Computed trials of side-chain swaps in a three-helix minibinder against a cyclic nucleotide-binding domain

Target, a cyclic nucleotide-binding domain-containing protein from Nocardioidaceae (possibly one domain of a longer chain): MRRDRFAPDPETIARLKELSGLNDNDVQKVAELGRLVHLPDSWSLILETTPADAAYYILEGEVSVRRGGEEVATLGPGTFIGEAAIMNHSIRSAAVVTKTEVTALNFTPESGRELVAAVPSIGEAIAEADAERTADNAGE
Starting design, a minibinder of 68 residues: SRLQANRAALAAIKAGVRQATGNDFVKLKSDLIDAMQDPSVSKEDKRKIRKVHKDIIAVLEENRKLNQ

This is the structural model for those sequences.
């Protein structure tokens, strides 16, 4: 049966290339493995203390990162959110809520593992970001 | 419909709010995201999906207060 996830639109390809700096072949792979989602403002992408179940690469819009009910950061286009789902971490240390309408590529743990296998350079970037965030938590 | 399924799932969770698991919320959250992407879903139905989403968040926040 034909699958819709293999039809990435040219606008997504162009934006992803602009934000990531990946070559054309790798951009295509990322766009094919991710699910394009458009979500309104005030939407909770990541819930604190829930299982790590999803990651997002933000193409448009801004999100609020919250710990203990306080906003600790705002992140925008070109940012990975929820990389713990790909790195197999079980507990989320922060919530993430959209501040604007957001367009993103959404990954499950399964599609995230496929992404790392298919595009090793993005896997290295995800692992580096995860290590930085884990070290920040440990430095408390 | 997906919207009807999401409403039924939320109603079941509300009925047993102190017994819902994290996996129940993971699945419901994923289903709401899928429904928001469906081009056949009207603007009015998208408002209902946003309301269901907000209700889920309210349940999670209440559970946090009870567990503190």
């Amino acid at each position: 049966m034909r699958r819709d996830r293999f039809a990435p639109d040219p606008e997504t390809i162009a934006r992803l290339k602009e934000l990531s700096g990946l070559n054309d072949n790798d951009v295509q792979k990322v766009a094919e493995l991710g699910r394009l989602v458009h979500l309104p403002d005030s939407w909770s992408l990541i819930l604190e203390t829930t299982p790590a179940d999803a990651a997002y690469y933000i193409l448009e819009g801004e999100v609020s990162v919250r710990r203990g009910g306080e906003e600790v950061a705002t992140l925008g286009p070109g940012t990975f959110i929820g990389e713990a789902a790909i790195m197999n971490h079980s507990i989320r240390s922060a919530a993430v809520v959209t501040k604007t309408e957001v367009t993103a590529l959404n990954f499950t743990p399964e599609s995230g593992r496929e992404l790392v296998a298919a595009v090793p350079s993005i896997g290295e970037a995800i692992a580096e970001a995860d290590a930085e965030r884990t070290a920040d938590n440990a430095g408390e | 419909s997906r919207l009807q399924a999401n409403r039924a799932a939320l109603a079941a969770i509300k009925a047993g709010v102190r017994q819902a698991t994290g996996n129940d919320f993971v699945k419901l959250k994923s289903d709401l995201i899928d429904a928001m992407q469906d081009p056949s879903v009207s603007k009015e139905d998208k408002r209902k999906i946003r309301k269901v989403h907000k209700d889920i968040i309210a349940v999670l926040e209440e559970n946090r207060k009870l567990n503190q």

Domains of this family are best known as sensors of small cyclic nucleotides such as cAMP. The site considered here runs along target strand residues R35 to L39, continues through the loop from P40 to D53, and takes in Y56 and N106 on neighbouring strands. It mixes exposed nonpolar surface (V37, L39, W43, L47, P51) with charged residues (R35, D41, E48, D53) and open backbone.

In the starting model, the binder met this site with its second and third helices. On helix 2, V26 lay against P51 and D53, K29 paired with D53 and hydrogen-bonded to the backbone of L45, L32 and I33 covered W43, D34 paired with R35, M36 sat on P40 and W43, and Q37 reached V37 and the backbone of H38. On helix 3, R50 paired with D41, H53 met W43 and S44, I57 and L60 covered L47, and R64 met E48. All structures and all changes in binding described here came from a structure prediction model's own estimate of the interface; nothing was tested in the lab. Each trial was compared with the working design, meaning the best design up to that point.

Trial 1 was D34E, on helix 2. D34 formed a salt bridge with R35 of the target. The predicted verdict on D34E was unchanged binding, and the working design stayed as it was. E34 made only slight contact with R35. The negative charge was retained on a longer side chain, which may be why little was lost.

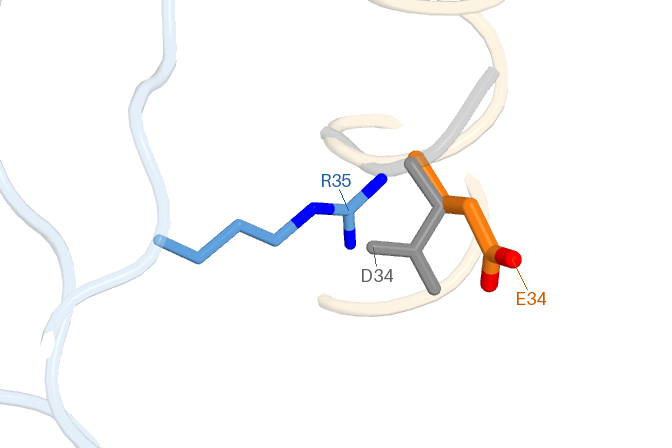
Close-up of D34E near target residue R35, with the old side chain in gray, the new one in orange and the target's residues in blue. In every panel, a dashed line is a polar contact in that particular model; the text goes by what most predictions agree on, which may be fewer bonds.

Trial 2 combined L32E on helix 2 with I49R on helix 3. L32 packed against W43 of the target, while I49 only grazed the same residue. With both swaps tried, binding to the target dropped, per the model, and neither was kept. Neither new side chain could be placed reliably. Two charged groups had replaced nonpolar ones near an aromatic residue, a plausible reason for the loss, though the swaps were not separated.

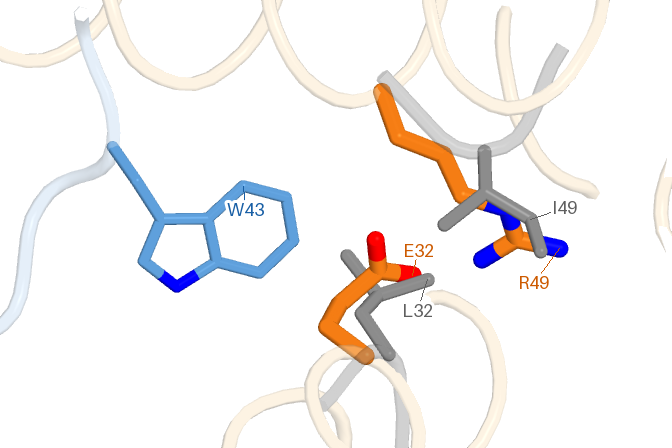
Close-up of L32E and I49R near target residue W43.

Trial 3 combined S30R on helix 2 with R50K on helix 3. S30 had no lasting contact with the target; R50 packed on P40, paired with D41 and hydrogen-bonded to that residue's backbone. Against the target, the S30R, R50K variant was predicted to perform better than the running best, and it became the working design. R30 came close to D53 and T108 but touched them only lightly. K50 kept all of R50's contacts and added W43, and the binder's I49 now packed on W43 too. A positive charge near D53 may have helped, but the two swaps shared the result.

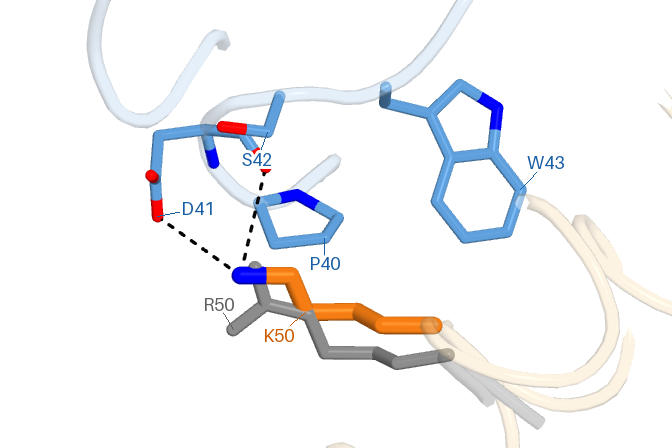
Close-up of R50K near target residues P40, D41, S42 and W43.

Trial 4 combined M36W on helix 2 with H53W and R64T on helix 3. M36 packed on P40 and W43; H53 packed on W43 and S44 and hydrogen-bonded to the backbone of S44; R64 packed on T49 and hydrogen-bonded to it. The triple variant was judged likely to bind the target less avidly than the running best, and the working design was retained. W36 moved its packing from W43 to L39 while keeping P40, W53 held the contacts of H53, and T64 made no steady contact. The shorter T64 probably could not reach as far as arginine, but the trial does not show which swap cost the most.

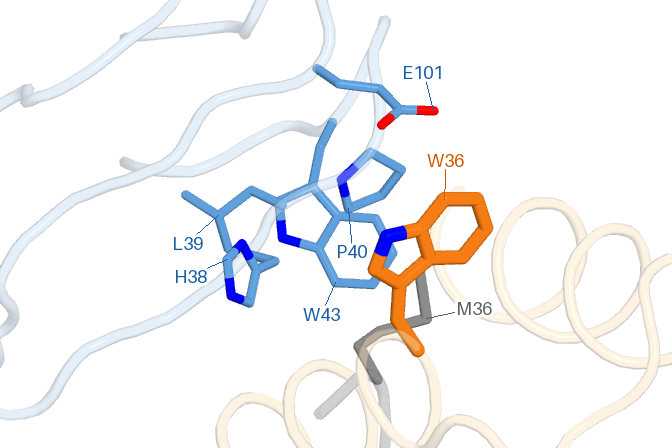
Close-up of M36W near target residues H38, L39, P40, W43 and E101.

Trial 5 combined K29H and Q37R, both on helix 2. K29 formed a salt bridge with D53, and Q37 packed on V37 and hydrogen-bonded to the backbone of H38. The pair was evaluated for its effect on binding to the target, and the predicted call was strongly unfavorable; the working design did not change. H29 turned to W43, S44 and L45, giving up D53. R37 packed on R35 and V37 and bonded to the backbone of L36. It thereby set one positive charge beside another, a likely penalty, although the loss at K29 may also have counted.

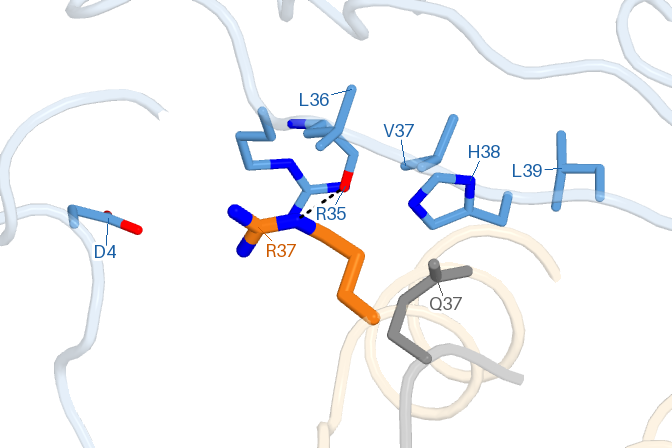
Close-up of Q37R near target residues D4, R35, L36, V37, H38 and L39.

Trial 6 combined L32N, D34E and Q37E on helix 2. L32 packed on W43, D34 paired with R35, and Q37 held V37 and the backbone of H38. Predicted binding of this binder to the target, given the three swaps, dropped far below that of the working design, which was carried on. None of the three new side chains had a dependable position, so contacts cannot explain the fall. D34E alone had cost little in the starting design, which shifts suspicion toward L32N, Q37E or the combination.

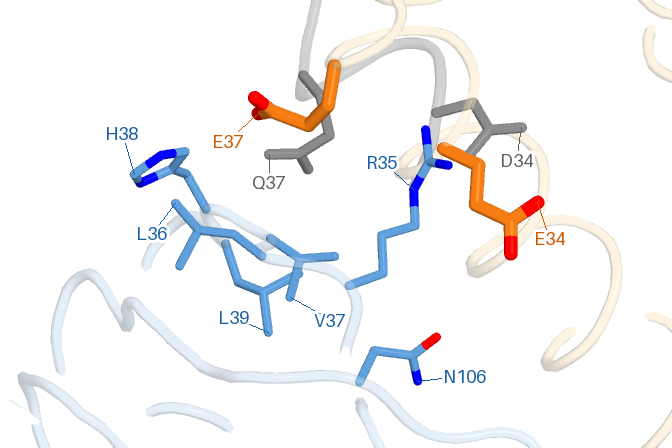
Close-up of Q37E and D34E near target residues R35, L36, V37, H38, L39 and N106.

Trial 7 combined N23S on helix 2 with K50R on helix 3. N23 had no steady contact with the target, while K50 packed on P40 and W43, paired with D41 and bonded to its backbone. The predicted verdict on N23S, K50R was unchanged binding, and the working design stood. S23 remained without contact. R50 let go of W43 but kept P40 and both links to D41. Lysine and arginine carry the same charge, which probably accounts for the near-equal result.

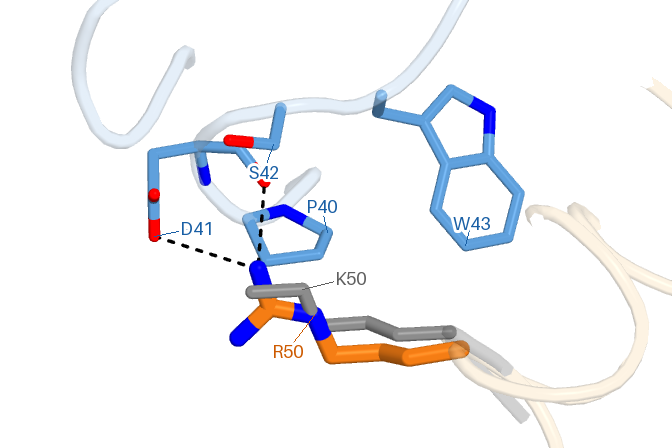
Close-up of K50R near target residues P40, D41, S42 and W43.

Trial 8 combined K29M, I33A and Q37H on helix 2. K29 paired with D53, I33 packed on V37, L39 and W43, and Q37 held V37 and the backbone of H38. With all three tried, binding to the target dropped by a wide margin, per the model, and the working design was kept. The new side chains could not be positioned with confidence. Methionine has no charge to offer D53 and alanine is much smaller than isoleucine, so both swaps may have contributed.

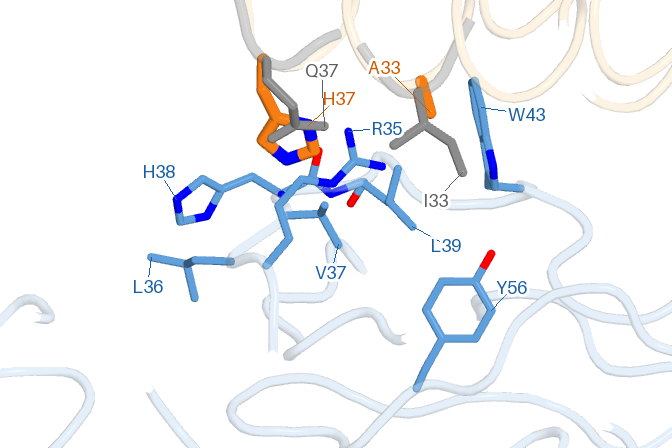
Q37H and I33A, with the variant laid onto the earlier design's pose, near target residues R35, L36, V37, H38, L39, W43 and Y56.

Trial 9 was L32Y alone, on helix 2. L32 packed on W43 of the target. Against the target, the L32Y variant was predicted to perform far worse than the running best, so leucine stayed. The model gave no trustworthy placement for Y32. Tyrosine is bulkier than leucine and carries a polar group, and either property may have been poorly tolerated here.

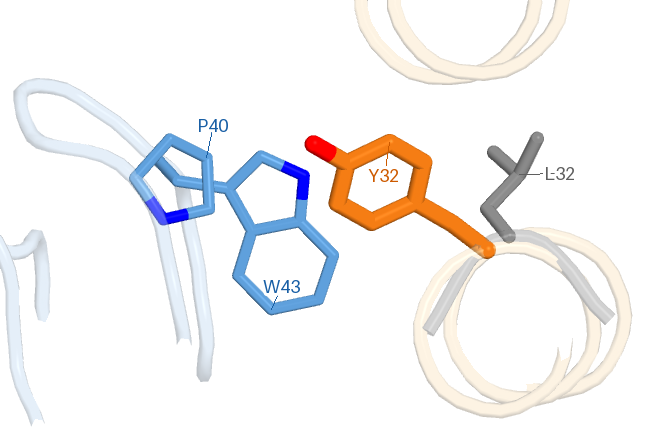
Close-up of L32Y near target residues P40 and W43.

Trial 10 combined I33Q on helix 2 with L60F on helix 3. I33 packed on V37, L39 and W43, and L60 packed on L47. The I33Q, L60F variant was judged likely to bind the target more avidly than the running best, and it became the working design. Q33 gave up V37 but kept L39 and W43, added Y56, and hydrogen-bonded to both W43 and Y56. F60 covered T50 as well as L47. Nearby, K29 lost its salt bridge with D53 while gaining L47 and the backbone of L45. Added polar contacts and a larger nonpolar ring are both reasonable explanations, and the trial cannot rank them.

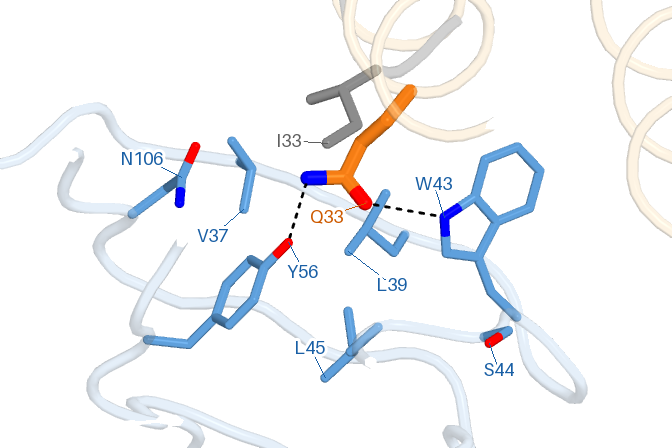
Close-up of I33Q near target residues V37, L39, W43, S44, L45, Y56 and N106.

Trial 11 combined Q37F on helix 2 with F60I on helix 3. Q37 packed on V37 and bonded to the backbone of H38; F60 packed on L47 and T50. The pair was evaluated for its effect on binding to the target, and the predicted call was strongly unfavorable, leaving the working design in place. F37 packed widely, on R35, V37, L39 and N106, but the bond to H38 was gone. I60 kept only a faint contact with L47. Phenylalanine's side chain cannot hydrogen-bond as glutamine's can, which may have outweighed its extra packing, though F60I was changed at the same time.

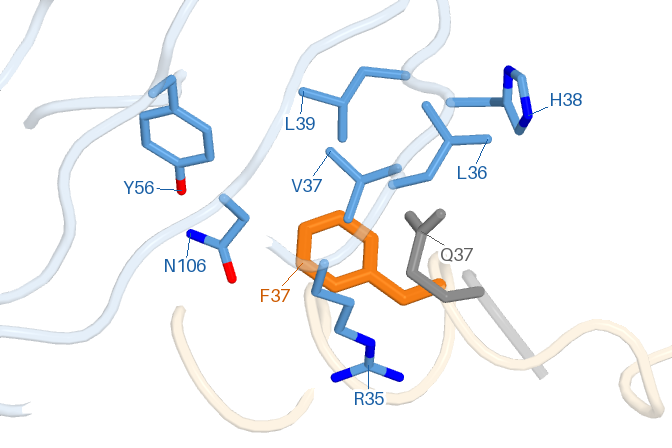
Close-up of Q37F near target residues R35, L36, V37, H38, L39, Y56 and N106.

Trial 12 was Q37N alone, on helix 2. Q37 packed on V37 of the target and hydrogen-bonded to the backbone of H38. Predicted binding of this binder to the target, given Q37N, rose, and N37 entered the working design. The new residue made the same contacts as the old, so the contact pattern does not explain the gain. Asparagine has the same amide group on a shorter side chain, and that smaller size may suit the spot.

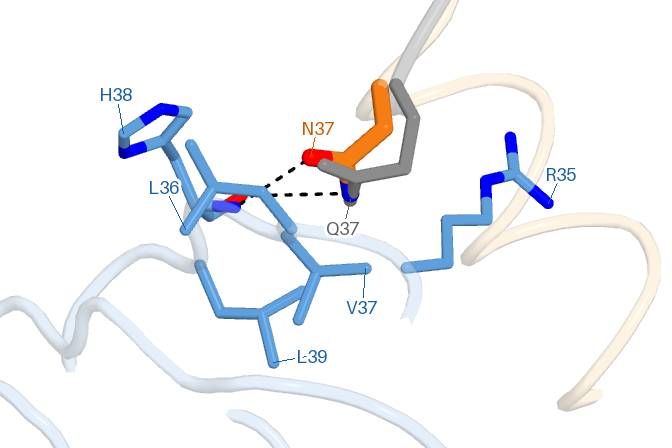
Close-up of Q37N near target residues R35, L36, V37, H38 and L39.

Trial 13 was L32F alone, on helix 2. L32 packed on W43 of the target. The predicted verdict on L32F was sharply reduced binding, and leucine was again retained. F32 scarcely met W43. Q33 also lost its contacts with W43 while gaining a bond to N106, and R30 lost the salt bridge it had by then formed with D53. Phenylalanine is nonpolar like leucine, so its larger size is the likelier problem.

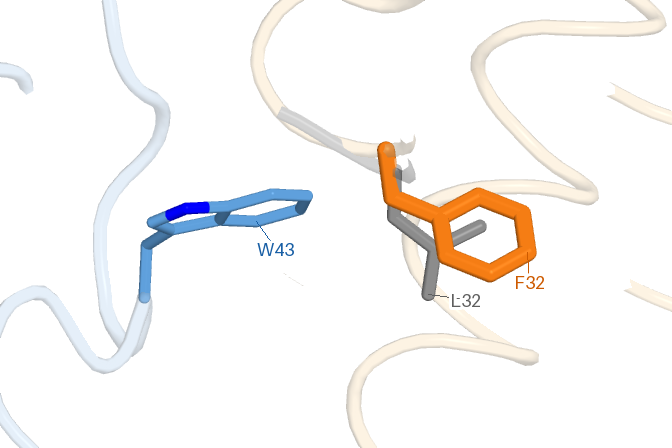
Close-up of L32F near target residue W43.

Trial 14 combined R30E and D34E on helix 2. R30 formed a salt bridge with D53, and D34 formed one with R35. With both swaps tried, binding to the target dropped, per the model, and the working design was unchanged. E30 sat near D53 with the same negative charge, and E34 had no steady contact. Repulsion between E30 and D53 is a likely contributor, but the pair was not split.

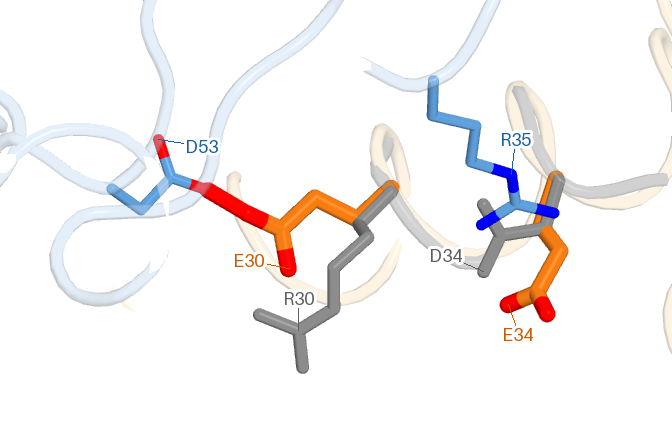
Close-up of R30E and D34E near target residues R35 and D53.

Trial 15 combined Q33M and N37D on helix 2. Q33 packed on L39, W43 and Y56 and hydrogen-bonded to the latter two; N37 held V37 and the backbone of H38. Against the target, the Q33M, N37D variant was predicted to perform far worse than the running best, and it was set aside. M33 still packed on L39 and Y56 but lost W43 and both hydrogen bonds, as might be expected of a nonpolar side chain. D37 showed the same contacts as N37, so any cost of its negative charge is not visible there.

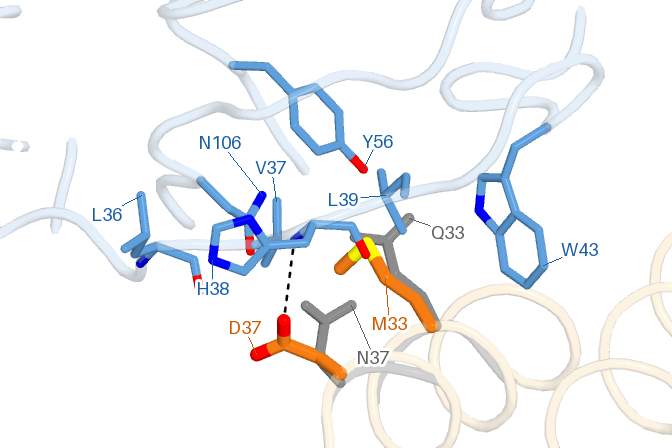
Close-up of Q33M and N37D near target residues L36, V37, H38, L39, W43, Y56 and N106.

Trial 16 combined G22A on helix 2 with I56F and K65A on helix 3. G22 lay lightly beside T50 and P51, while I56 and K65 had no steady contact with the target. The triple variant was judged likely to bind the target far more avidly than the running best, and it became the working design. A22 packed on P51 and F56 packed on L47, whereas A65 stayed clear of the target. K29 regained its salt bridge with D53, and Q33 exchanged W43 for a bond to N106. The added nonpolar contact probably helped, but the share of each swap is unknown.

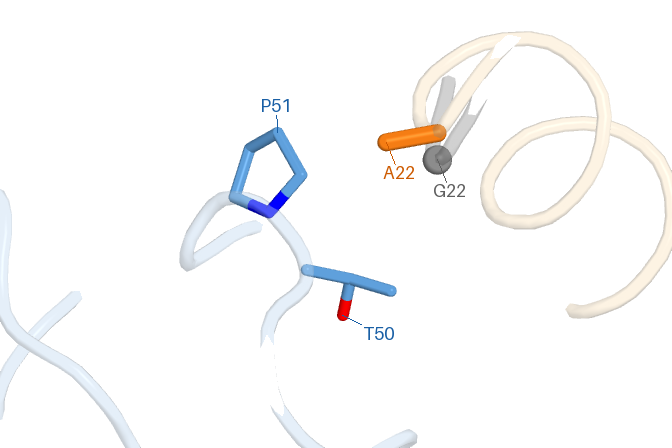
Close-up of G22A near target residues T50 and P51.

Trial 17 combined Q33Y and N37V on helix 2 with H53K on helix 3. Q33 packed on L39 and Y56 and bonded to Y56 and N106; N37 held V37 and the backbone of H38; H53 held W43 and S44. The trio was evaluated for its effect on binding to the target, and the predicted call was strongly unfavorable, so the working design remained. The binder settled in a different pose, and none of the three new residues had steady contact with the target. Losing the polar side chains at 33 and 37 may have contributed, but the shift hides individual effects.

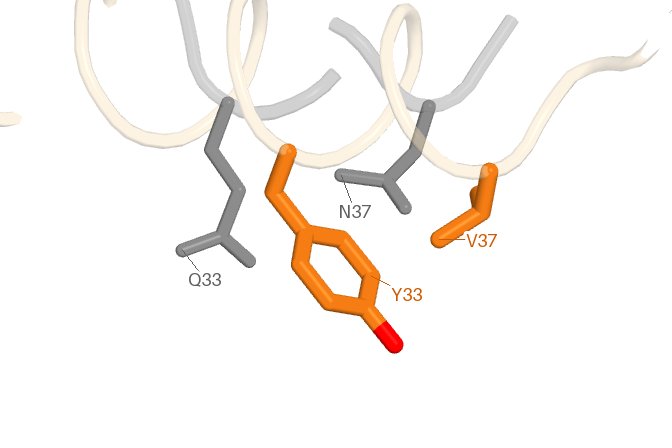
Q33Y and N37V, with the old binder laid onto the new pose and no target residue close enough to be drawn.

Trial 18 was Q33N alone, on helix 2. Q33 packed on L39 and Y56 and hydrogen-bonded to Y56 and N106. Predicted binding of this binder to the target, given Q33N, dropped, and glutamine was kept. N33 bonded to W43 and Y56 but no longer packed on L39 or Y56. The amide group was still there, so the shorter reach of asparagine is the likely weakness.

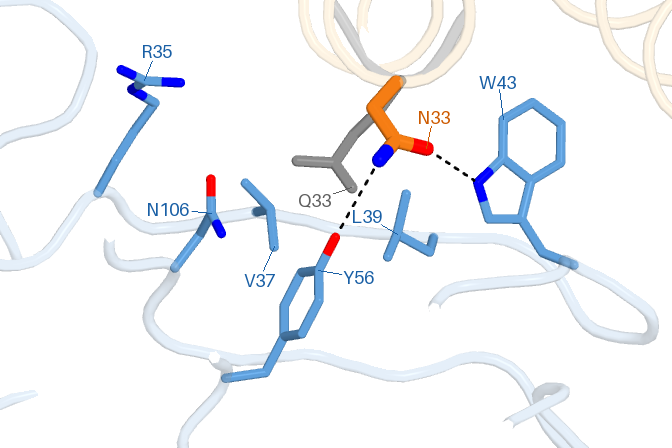
Close-up of Q33N near target residues R35, V37, L39, W43, Y56 and N106.

Trial 19 combined K29R on helix 2 with H53Y and F60D on helix 3. K29 paired with D53, bonded to the backbone of L45 and packed on L47; H53 held W43 and S44; F60 packed on L47 and T50. The predicted verdict on the three swaps was greatly reduced binding, and the working design was not replaced. R29 kept its links to D53 and L45 but not L47, and Y53 repeated the contacts of H53. D60 still touched L47 but lost T50. Elsewhere, A22 came away from P51 and R64 lost a salt bridge with E48. A small charged residue is a poor substitute for a nonpolar ring, so F60D is a plausible, though unisolated, cause.

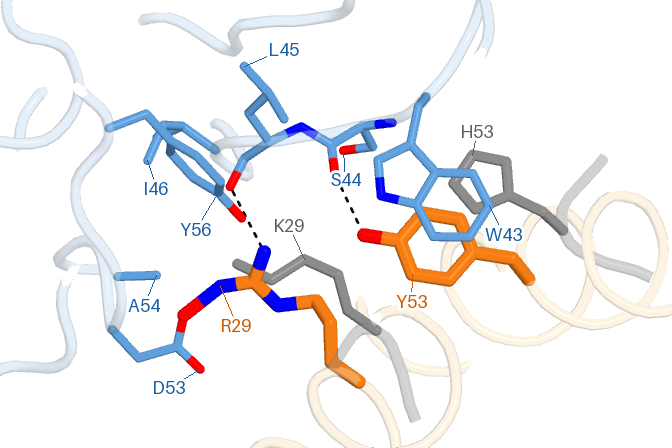
Close-up of K29R and H53Y near target residues W43, S44, L45, I46, D53, A54 and Y56.

The best design overall was the variant from trial 16, predicted to bind far better than the starting design. It carried G22A, S30R, I33Q, Q37N, R50K, I56F, L60F and K65A, and its modelled interface was a confident one.

Final design: SRLQANRAALAAIKAGVRQATANDFVKLKRDLQDAMNDPSVSKEDKRKIKKVHKDFIAVFEENRALNQ

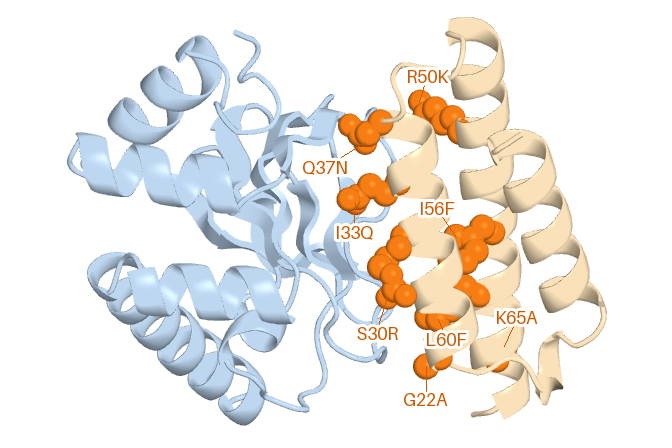
The whole final complex, with the target in pale blue, the binder in pale orange and the side chains that differ from the start shown as orange spheres.

Taken together, the predictions favor a binder that matches the site's alternation of nonpolar and polar surface. Position 32, facing W43, is the clearest case: leucine was preferred, phenylalanine and tyrosine each cost a great deal on their own, and glutamate and asparagine appeared only in weaker combinations. Position 33, near L39, Y56 and N106, favors glutamine, long enough to pack and polar enough to hydrogen-bond. Asparagine alone was worse, and alanine, methionine and tyrosine all occurred in groups that fared far worse. Position 37, beside V37 and the backbone of H38, favors a small uncharged amide, with asparagine ahead of glutamine. Charged, aromatic and purely nonpolar replacements there all came with large losses, though always alongside other swaps.

Charge should complement the target. The model favors positive side chains at 29 and 30 toward D53 and at 50 toward D41, where lysine and arginine seemed nearly interchangeable. It favors a negative one at 34 toward R35, where glutamate was tolerated in the starting design. R64, opposite E48, is best left in place, although its replacement was tested only in company. Around L47, T50 and P51, the best design used phenylalanine at 56 and 60 and alanine at 22, but none of these gains was isolated. M36 and H53 are also safest unchanged: their replacements appeared only in losing groups, and at 53 tryptophan and tyrosine kept the original contacts, so contacts alone do not show why. What the predictions advise against is bulk at 32, like charges facing R35 or D53, and the loss of hydrogen-bonding side chains at 33 and 37.